The target is a DUF1877 domain-containing protein, or one domain of it.

Target sequence: MTYEYFGAPDRATAARVPPLIDPTDTVERPTNSYVSIVKPETVSAMVLSLLGDTPPDATPPLELVVLHPAHAVMQLPPMLMDVLRNATEEELGAAAFIWSTFPDRRVPRDAYLLYRMLHDWTKFARDLHHAGHQLYCLMHS

Starting nanobody, numbered sequentially along the chain: QVQLQESGGGLVQAGGSLRLSCAASGNPKSGYFMGWYRQAPGKEREFVAAILYDGYAGYADSVKGRFTISRDNAKNTVYLQMNSLKPEDTAVYYCASGPLRYWGQGTQVTVSS

Predicted starting complex, target first:
Amino acid sequence: MTYEYFGAPDRATAARVPPLIDPTDTVERPTNSYVSIVKPETVSAMVLSLLGDTPPDATPPLELVVLHPAHAVMQLPPMLMDVLRNATEEELGAAAFIWSTFPDRRVPRDAYLLYRMLHDWTKFARDLHHAGHQLYCLMHS
Amino acid sequence: QVQLQESGGGLVQAGGSLRLSCAASGNPKSGYFMGWYRQAPGKEREFVAAILYDGYAGYADSVKGRFTISRDNAKNTVYLQMNSLKPEDTAVYYCASGPLRYWGQGTQVTVSS
């Protein structure tokens, strides 16, 4: 299963984004989209834990934007973009290595692959910031 | 700002055990991520173990099965139980909040043969 991450200027615009017909084909999508096998709860929890100064109480929740019969659109915590945009290369390397030590079957098991994934996320976050967009995820039911 | 204070280091014979503690204070009081690193003389700092606020933990291969990380969130304290200690475990052990953000002063662990 893959998850469709995208930028939108507001929740109303995000609510109207349709699912990808082919998850591997991004040519026909709006700009600022990113497809990943990592679910949004995992991205939020691990990035905020390893790269952010996340409060100890809980993983910040995703917010439901719209629920359709076959899919939903969720908004990721706004601070996730800030954490990703500001991470240094040294911090990404450390986070990837530590992440690779946690037993989780839904992510790459290799610290190098986790580093590449996190690096791609930082670029995505910067692109969204430059566009004035917030981060959303389309999830299939 | 997080302040970290390690304790529990010392001299121990090979095969022995030690328990390190790290008390966290400040605002936020402790990070969601807490971890232990170690540095032997003339070597680079090496990751040992990490624990998240919900108890999810990860370990370096060199210590799996011998070391256990735990935390008491009410006390803002993280522990490293070190069993079956080897001379190669000799190092200064540092507590960290965030992978590279906040560090304690370190506590010496010396394992004699």
């Amino acid at each position: 299963m893959t998850y469709e991450y995208f930028g939108a200027p507001d929740r109303a615009t995000a609510a109207r984004v349709p699912p990808l017909i082919d998850p591997t084909d991004t040519v026909e999508r709006p700009t600022n989209s990113y497809v990943s096998i990592v679910k949004p709860e995992t991205v939020s929890a691990m990035v905020l834990s390893l790269l952010g100064d996340t409060p100890p109480d809980a993983t910040p929740p995703l917010e439901l934007v719209v629920l359709h019969p076959a899919h939903a659109v969720m908004q990721l915590p706004p601070m996730l973009m800030d954490v990703l945009r500001n991470a240094t290369e040294e911090e990404l390397g450390a986070a990837a290595f530590i992440w690779s030590t946690f037993p989780d079957r839904r992510v790459p098991r290799d610290a190098y692959l986790l580093y590449r994934m996190l690096h791609d996320w930082t670029k995505f976050a910067r692109d969204l910031h430059h566009a004035g967009h917030q981060l959303y995820c389309l999830m299939h039911s | 700002q997080v302040q970290l204070q390690e304790s529990g280091g010392g001299l121990v014979q090979a095969g022995g055990s030690l328990r390190l503690s790290c008390a966290a204070s400040g605002n936020p009081k402790s990070g969601y991520f807490m971890g232990w690193y170690r540095q032997a003389p003339g070597k680079e700092r090496e990751f040992v173990a990490a624990i998240l606020y919900d108890g999810y933990a990860g370990y370096a291969d060199s210590v799996k099965g011998r070391f256990t990380i735990s935390r008491d969130n009410a006390k803002n304290t993280v522990y490293l139980q070190m069993n079956s200690l080897k001379p190669e475990d000799t190092a200064v052990y540092y507590c960290a909040s965030g992978p590279l953000r906040y560090w304690g002063q370190g506590t010496q662990v010396t394992v004699s043969s």

No binding was measured, and every structure and outcome here is a computed prediction.

## Candidate 1: positions 30 and 101

The binder's serine 30 changes to glutamate and arginine 101 to asparagine. In CDR1, Ser30 grazes the target's Pro56; in CDR3, Arg101 hydrogen-bonds to the target's Leu51 backbone and forms salt bridges with Asp53 and Glu91. Should these mutations be adopted, the target is predicted to be held more weakly. No reliable complex emerges. Losing a positive charge and adding a negative one plausibly suits this acidic patch poorly. The starting design remains the parent.

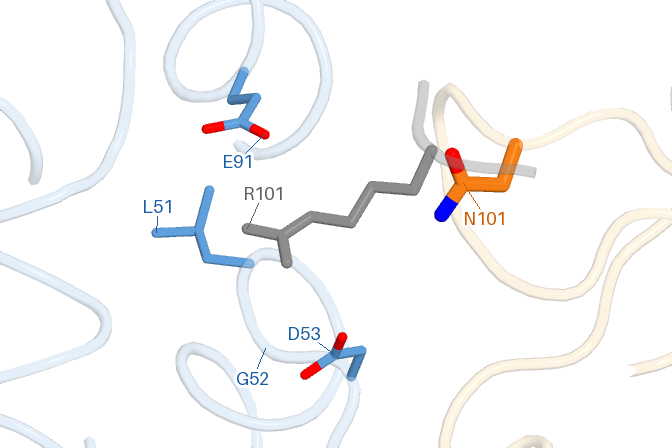
Arginine 101 to asparagine near Leu51, Asp53 and Glu91, with the old side chain gray, the new one orange and target residues blue. Only one of the repeated predictions is pictured each time, with dashes for its possible hydrogen bonds; a bond that most other predictions lack is treated as absent in the text.

## Candidate 2: positions 32 and 33

Tyrosine 32 and phenylalanine 33, both in CDR1, each change to arginine. Tyr32 lies against the target's Ser49 and Pro56, and Phe33 against its Leu50 and Ile98. The predicted change in binding is a large decrease, and the pair is discarded. The binder's placement becomes uncertain, perhaps because charged groups replace rings on a largely nonpolar surface.

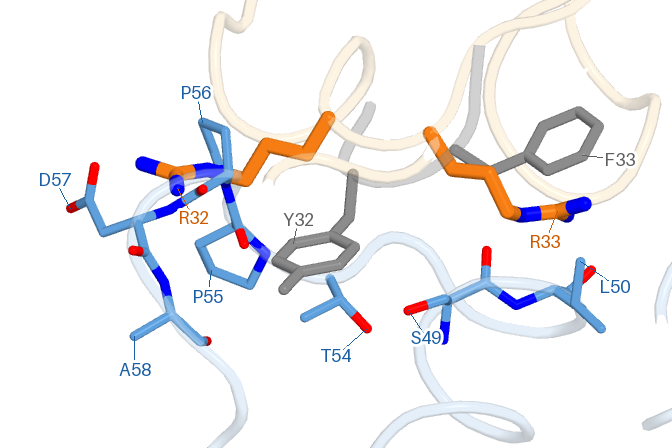
Tyrosine 32 and phenylalanine 33 to arginine, overlaid on the parent's pose near Ser49, Leu50 and Pro56.

## Candidate 3: positions 33 and 53

Phenylalanine 33 changes to asparagine and, in CDR2, tyrosine 53 to tryptophan. The former contacts the target's Leu50 and Ile98, the latter its Pro56. The prediction classes this variant as strongly affinity-lowering, so the parent stays. No dependable binding geometry is found. Loss of the hydrophobic Phe33, shared with candidate 2, is a plausible cause, although neither candidate isolates it.

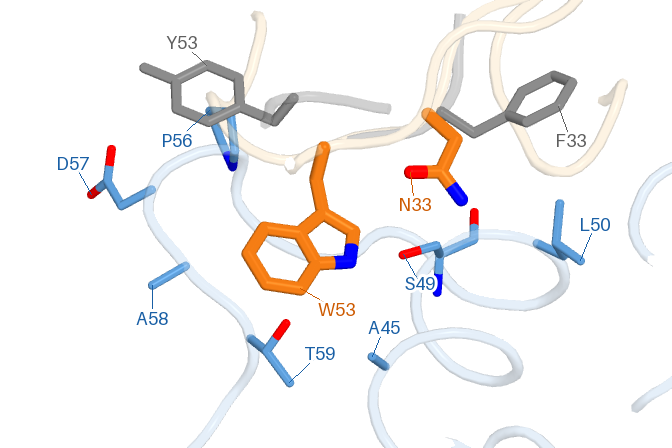
Phenylalanine 33 to asparagine and tyrosine 53 to tryptophan, overlaid on the parent's pose near Leu50 and Pro56.

## Candidate 4: positions 52 and 102

The binder's leucine 52 changes to proline and tyrosine 102 to serine. Leu52, in CDR2, rests against the target's Ser49 and Phe102, while Tyr102, in CDR3, only skims Asp53. Modelled binding deteriorates sharply, and neither mutation is kept. The complex cannot be placed with confidence. Proline offers less nonpolar reach and may distort CDR2, though the serine could also contribute.

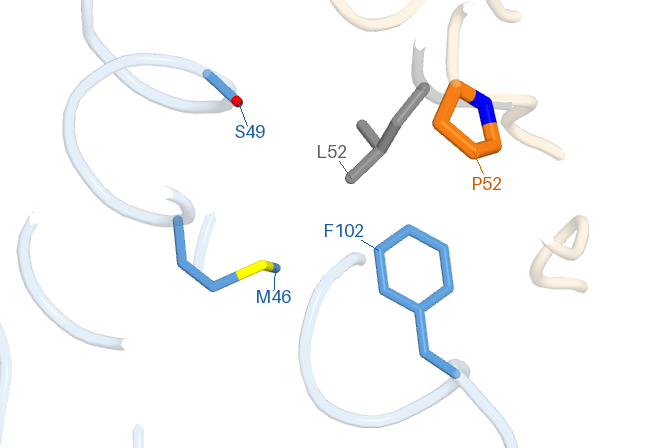
Leucine 52 to proline beside the target's Met46, Ser49 and Phe102.

## Candidate 5: position 53

Tyrosine 53, whose ring meets the target's Pro56, changes to lysine. With this mutation, the binder is expected to hold the target more weakly, and the parent is retained. The resulting arrangement is too uncertain to assign contacts. A flexible, charged side chain is probably a poor partner for the nonpolar proline ring.

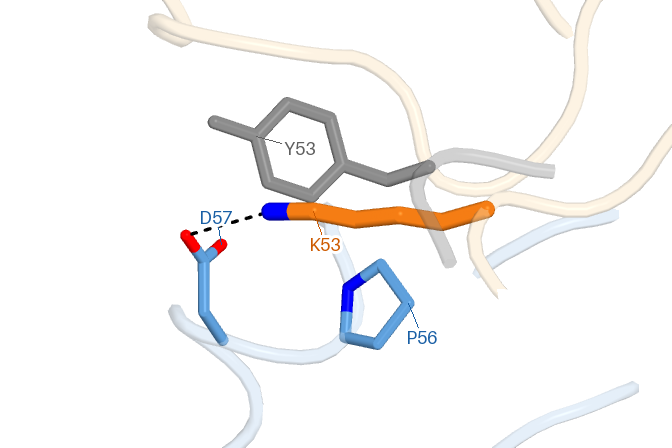
Tyrosine 53 to lysine near the target's Pro56 and Asp57.

## Candidate 6: positions 32 and 56

The binder's tyrosine 32 changes to asparagine and tyrosine 56 to leucine. Tyr32 contacts the target's Ser49 and Pro56; Tyr56, in CDR2, lies against Phe102 and Pro103 and hydrogen-bonds to the Pro103 backbone. The computed change in binding is a large increase, and this candidate becomes the parent.

Asn32 keeps both neighbors and adds a hydrogen bond to Ser49. Leu56 preserves the nonpolar contacts without the hydrogen bond, and the binder's Leu52 now reaches the target's Met46. The smaller side chains may allow a closer fit, but their contributions cannot be separated here.

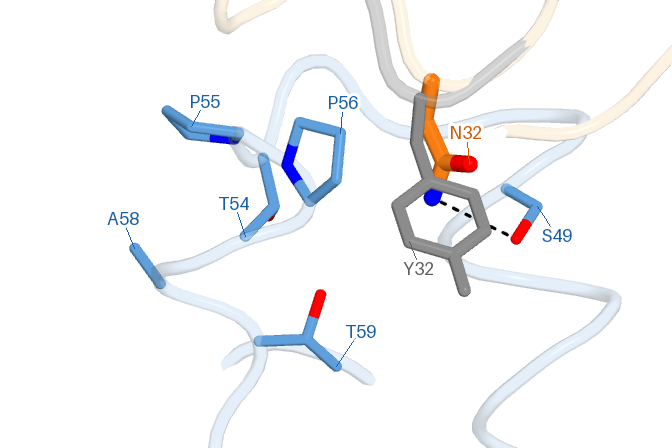
Tyrosine 32 to asparagine beside the target's Ser49, Thr54, Pro55 and Pro56.

## Candidate 7: position 30

Serine 30, which has no persistent target contact in this parent, changes to aspartate. The variant is predicted to be strongly affinity-lowering and is dropped. Asp30 makes no lasting contact either, so the contacts do not explain the result.

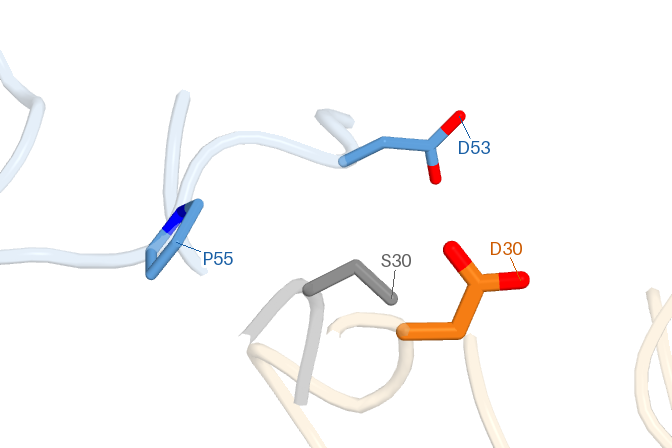
Serine 30 to aspartate, shown with the target's Asp53 and Pro55.

## Candidate 8: position 101

Arginine 101, now salt-bridged only to the target's Asp53, changes to lysine. Predicted binding remains comparable, and the parent keeps its arginine. Lys101 preserves the salt bridge and also rests against Asp53, suggesting that positive charge matters more here than the group carrying it.

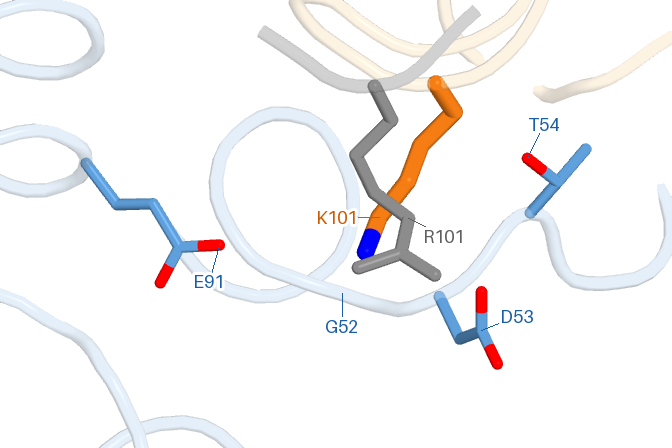
Arginine 101 to lysine near the target's Asp53 and Glu91.

## Candidate 9: position 99

In CDR3, proline 99, which contacts the target's Leu50 and Ile98, changes to leucine. Once this mutation is adopted, the target is predicted to be held more tightly, and the candidate becomes the parent.

Leu99 lies instead against Glu91, Ala94 and Ala95, where the small alanines probably leave room for a longer hydrophobic side chain. The binder's Asn32 also gains contacts with the target's Asp53 and Thr54, including a backbone hydrogen bond to Asp53, so part of the benefit may arise in CDR1.

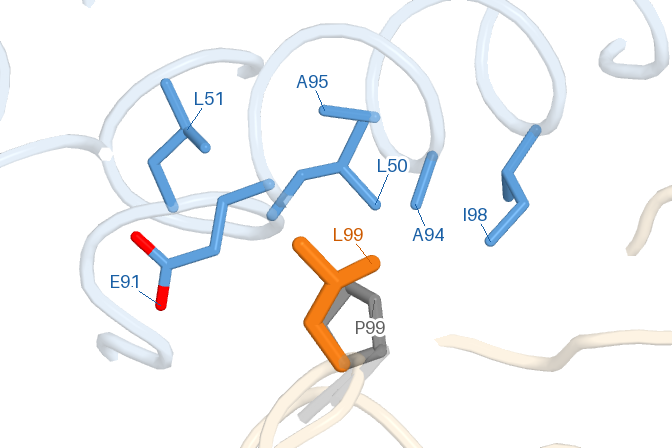
Proline 99 to leucine among the target's Leu50, Glu91, Ala94, Ala95 and Ile98.

## Candidate 10: positions 30 and 32

Serine 30 changes to histidine and asparagine 32 to valine. Ser30 brushes the target's Asp53 to Pro55 stretch, while Asn32 nestles against it and hydrogen-bonds to Ser49, Asp53 and the Thr54 backbone. The modelled effect on binding is a large decrease, and the parent stands.

His30 meets Pro55, and Val32 keeps the same neighbors, but loses most of the hydrogen bonding. The binder's Phe33 also loses its Leu50 contact and its backbone hydrogen bond to Asp53. Filling this space apparently cannot replace the polar network, although histidine may share responsibility.

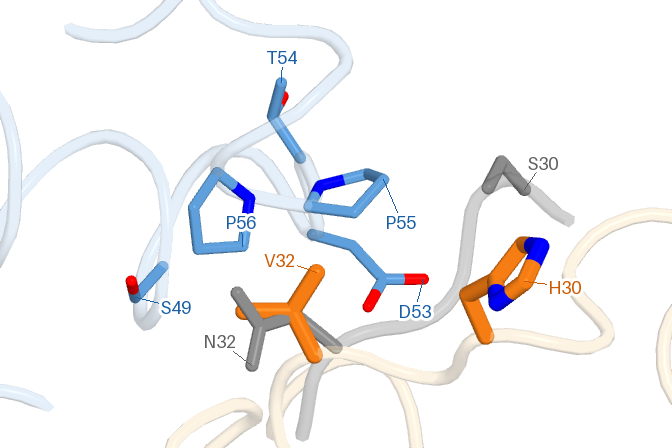
Asparagine 32 to valine and serine 30 to histidine beside the target's Ser49, Asp53, Thr54 and Pro55.

## Candidate 11: position 32

Asparagine 32, hydrogen-bonded to the target's Ser49, Asp53 and Thr54, changes back to tyrosine. The prediction marks this variant as strongly affinity-lowering, so asparagine stays.

Tyr32 contacts Ser49 and Thr54 to Pro56 and hydrogen-bonds to Thr59, but the asparagine's hydrogen bonds vanish, as does that from the Phe33 backbone to Asp53. New contacts from the binder's Leu56, Leu99 and Arg101 to the target's Arg105, Leu50 and Glu91, respectively, do not compensate. This isolated reversion supports the value of Asn32, probably for holding CDR1 against the target's loop.

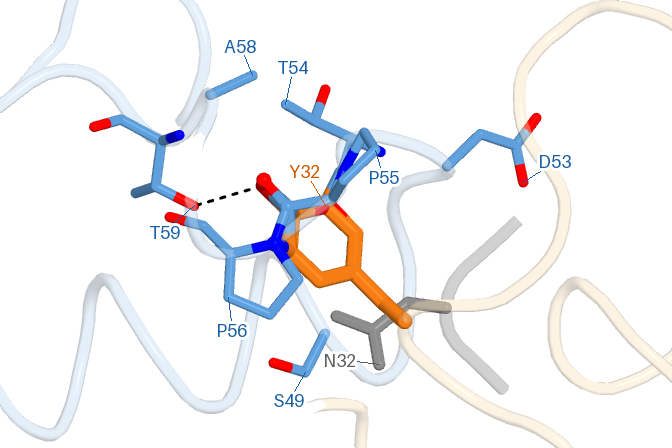
Asparagine 32 to tyrosine near the target's Ser49, Asp53 to Pro56, and Thr59.

## Candidate 12: position 52

Leucine 52, in contact with the target's Ser49 and Phe102, changes to tyrosine. Computed binding deteriorates greatly, and leucine is retained. No trustworthy complex is obtained. A rigid ring with a polar tip probably fits badly in a space that suits leucine.

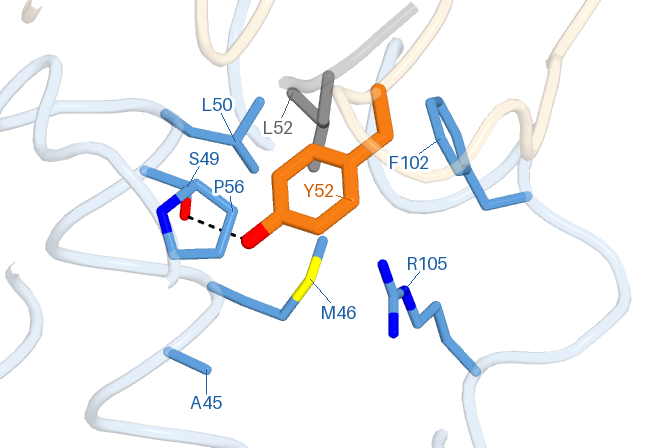
Leucine 52 to tyrosine among the target's Met46, Ser49, Leu50 and Phe102.

## Candidate 13: position 30

Serine 30 changes to aspartate, this time in the parent carrying Leu99, where it lightly touches the target's Asp53, Thr54 and Pro55. Should the mutation be adopted, the target is expected to be held about equally tightly; serine stays. Asp30 only grazes Pro55. The contrast with candidate 7 suggests dependence on the surrounding design, though the contacts offer no clear explanation.

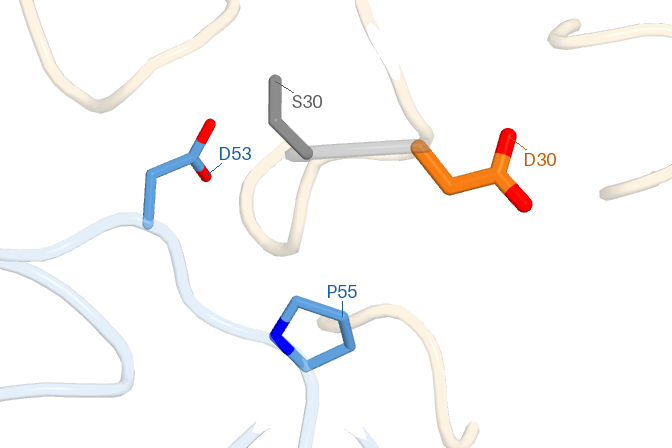
Serine 30 to aspartate near the target's Asp53 and Pro55.

## Candidate 14: positions 52 and 56

The binder's leucine 52 changes to valine and leucine 56 to tryptophan. Both contact the target's Phe102, with Leu52 also meeting Ser49 and Leu56 meeting Pro103. Predicted binding shows a large decrease, and both leucines stay. Each replacement keeps only Phe102. Valine may be too short and tryptophan too bulky, but either could account for the loss.

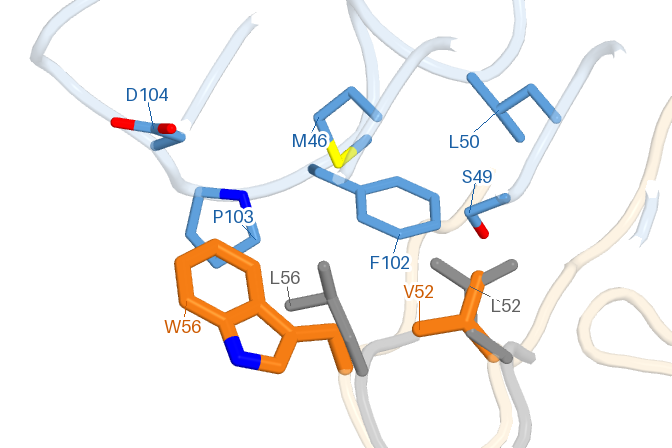
Leucine 52 to valine and leucine 56 to tryptophan near the target's Ser49, Phe102 and Pro103.

## Candidate 15: positions 53 and 59

In CDR2, tyrosine 53 changes to valine and tyrosine 59 to asparagine. Tyr53 rests on the target's Pro56, whereas Tyr59 has only a glancing contact with Thr101. The variant is predicted to be affinity-enhancing and becomes the parent.

Val53 meets both Pro55 and Pro56, while Asn59 remains marginal. The binder's Asn32 loses some packing against Ser49 but keeps its hydrogen bond. A compact nonpolar group plausibly suits the adjacent prolines, although the gain belongs to the two mutations together.

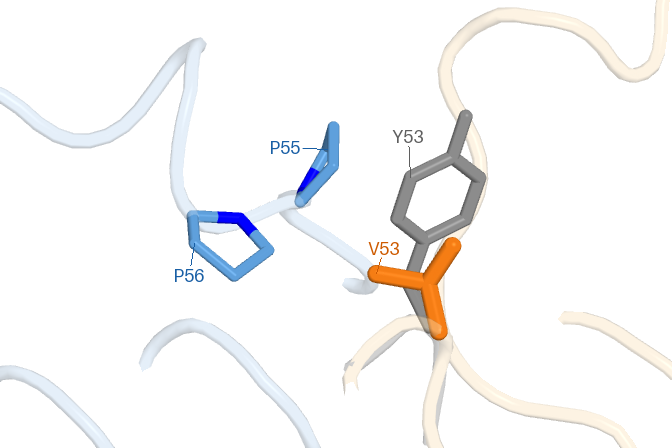
Tyrosine 53 to valine beside the target's Pro55 and Pro56.

## Candidate 16: positions 31 and 52

Glycine 31 changes to serine and leucine 52 to glutamine. Gly31, in CDR1, skims the target's Asp53 and Pro55, and Leu52 contacts its Phe102. Modelled binding deteriorates markedly, leaving the parent in place.

Ser31 merely grazes Asp53, while Gln52 leaves Phe102 for Pro56 and a hydrogen bond to Ser49. The binder's Phe33 shifts from Ile98 toward Ser49 and Phe102, and Val53 loses Pro56. Asn32 trades its backbone-to-backbone bond with Asp53 for a bond to the Ser49 backbone. The new polar contacts seem not to repay this rearrangement.

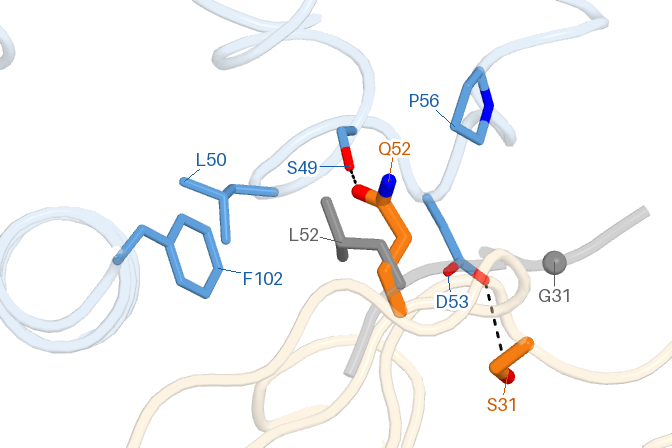
Leucine 52 to glutamine and glycine 31 to serine near the target's Ser49, Asp53, Pro56 and Phe102.

## Candidate 17: positions 52 and 57

Leucine 52 changes to glutamine and alanine 57 to proline. Leu52 lies against the target's Phe102, and Ala57, also in CDR2, brushes Thr101 to Pro103. With these mutations, the target is predicted to be held far more weakly, and neither is kept.

Pro57 only skims Phe102, and Gln52 again moves to Pro56. The binder's Asn32 and Phe33 each lose a backbone hydrogen bond to Asp53, and Val53 loses Pro56. The resemblance to candidate 16 implicates the shared glutamine, without isolating it.

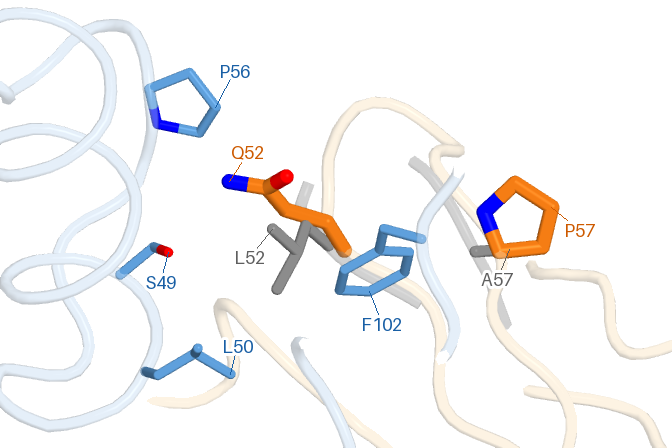
Leucine 52 to glutamine and alanine 57 to proline near the target's Ser49, Pro56 and Phe102.

## The resulting design

Candidate 15 is the best design overall, carrying Asn32, Val53, Leu56, Asn59 and Leu99. It is predicted to bind far better than the starting nanobody, with a confidently modelled interface.

Final sequence: QVQLQESGGGLVQAGGSLRLSCAASGNPKSGNFMGWYRQAPGKEREFVAAILVDGLAGNADSVKGRFTISRDNAKNTVYLQMNSLKPEDTAVYYCASGLLRYWGQGTQVTVSS

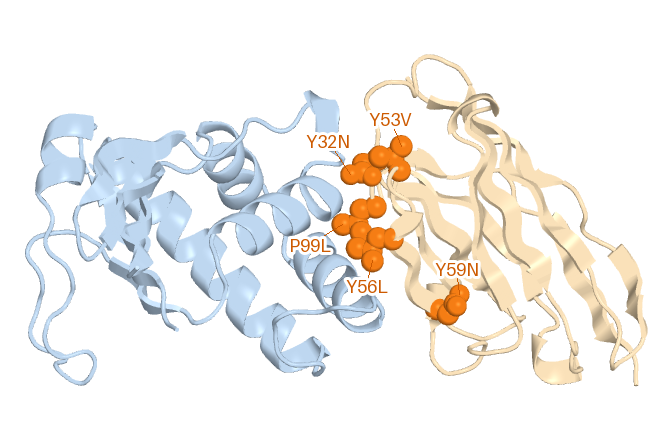
The final complex, with the target pale blue, the binder pale orange and side chains that differ from the start as orange spheres.

## What the target wants from a binder

The predictions favor a small hydrogen-bonding residue surrounded by well-fitted hydrophobic ones. Asparagine at binder position 32 bonds to the target's Ser49 and the Asp53 to Thr54 loop, aided by the backbone of Phe33. The binder's Phe33 and framework Phe47 cover the target's Leu50, Phe97 and Ile98. Leucines at 52 and 56 serve the target's Phe102 and Pro103, valine at 53 suits Pro55 and Pro56, and leucines at 99 and 100 lie along the helix from Glu90 to Ala95.

At binder position 101, arginine and lysine are predicted to serve comparably, although Arg101 has no steady salt bridge in the final model. Framework Lys64 sits near the target's like-charged Arg109, an untested possible liability.

The predictions argue against tyrosine at binder position 32, lysine at 53 and acidic residues at 30, which bring no gain. Replacing Phe33 or Leu52 is also best avoided: every candidate that does so is predicted to bind far more weakly, though only tyrosine at 52 is tested alone.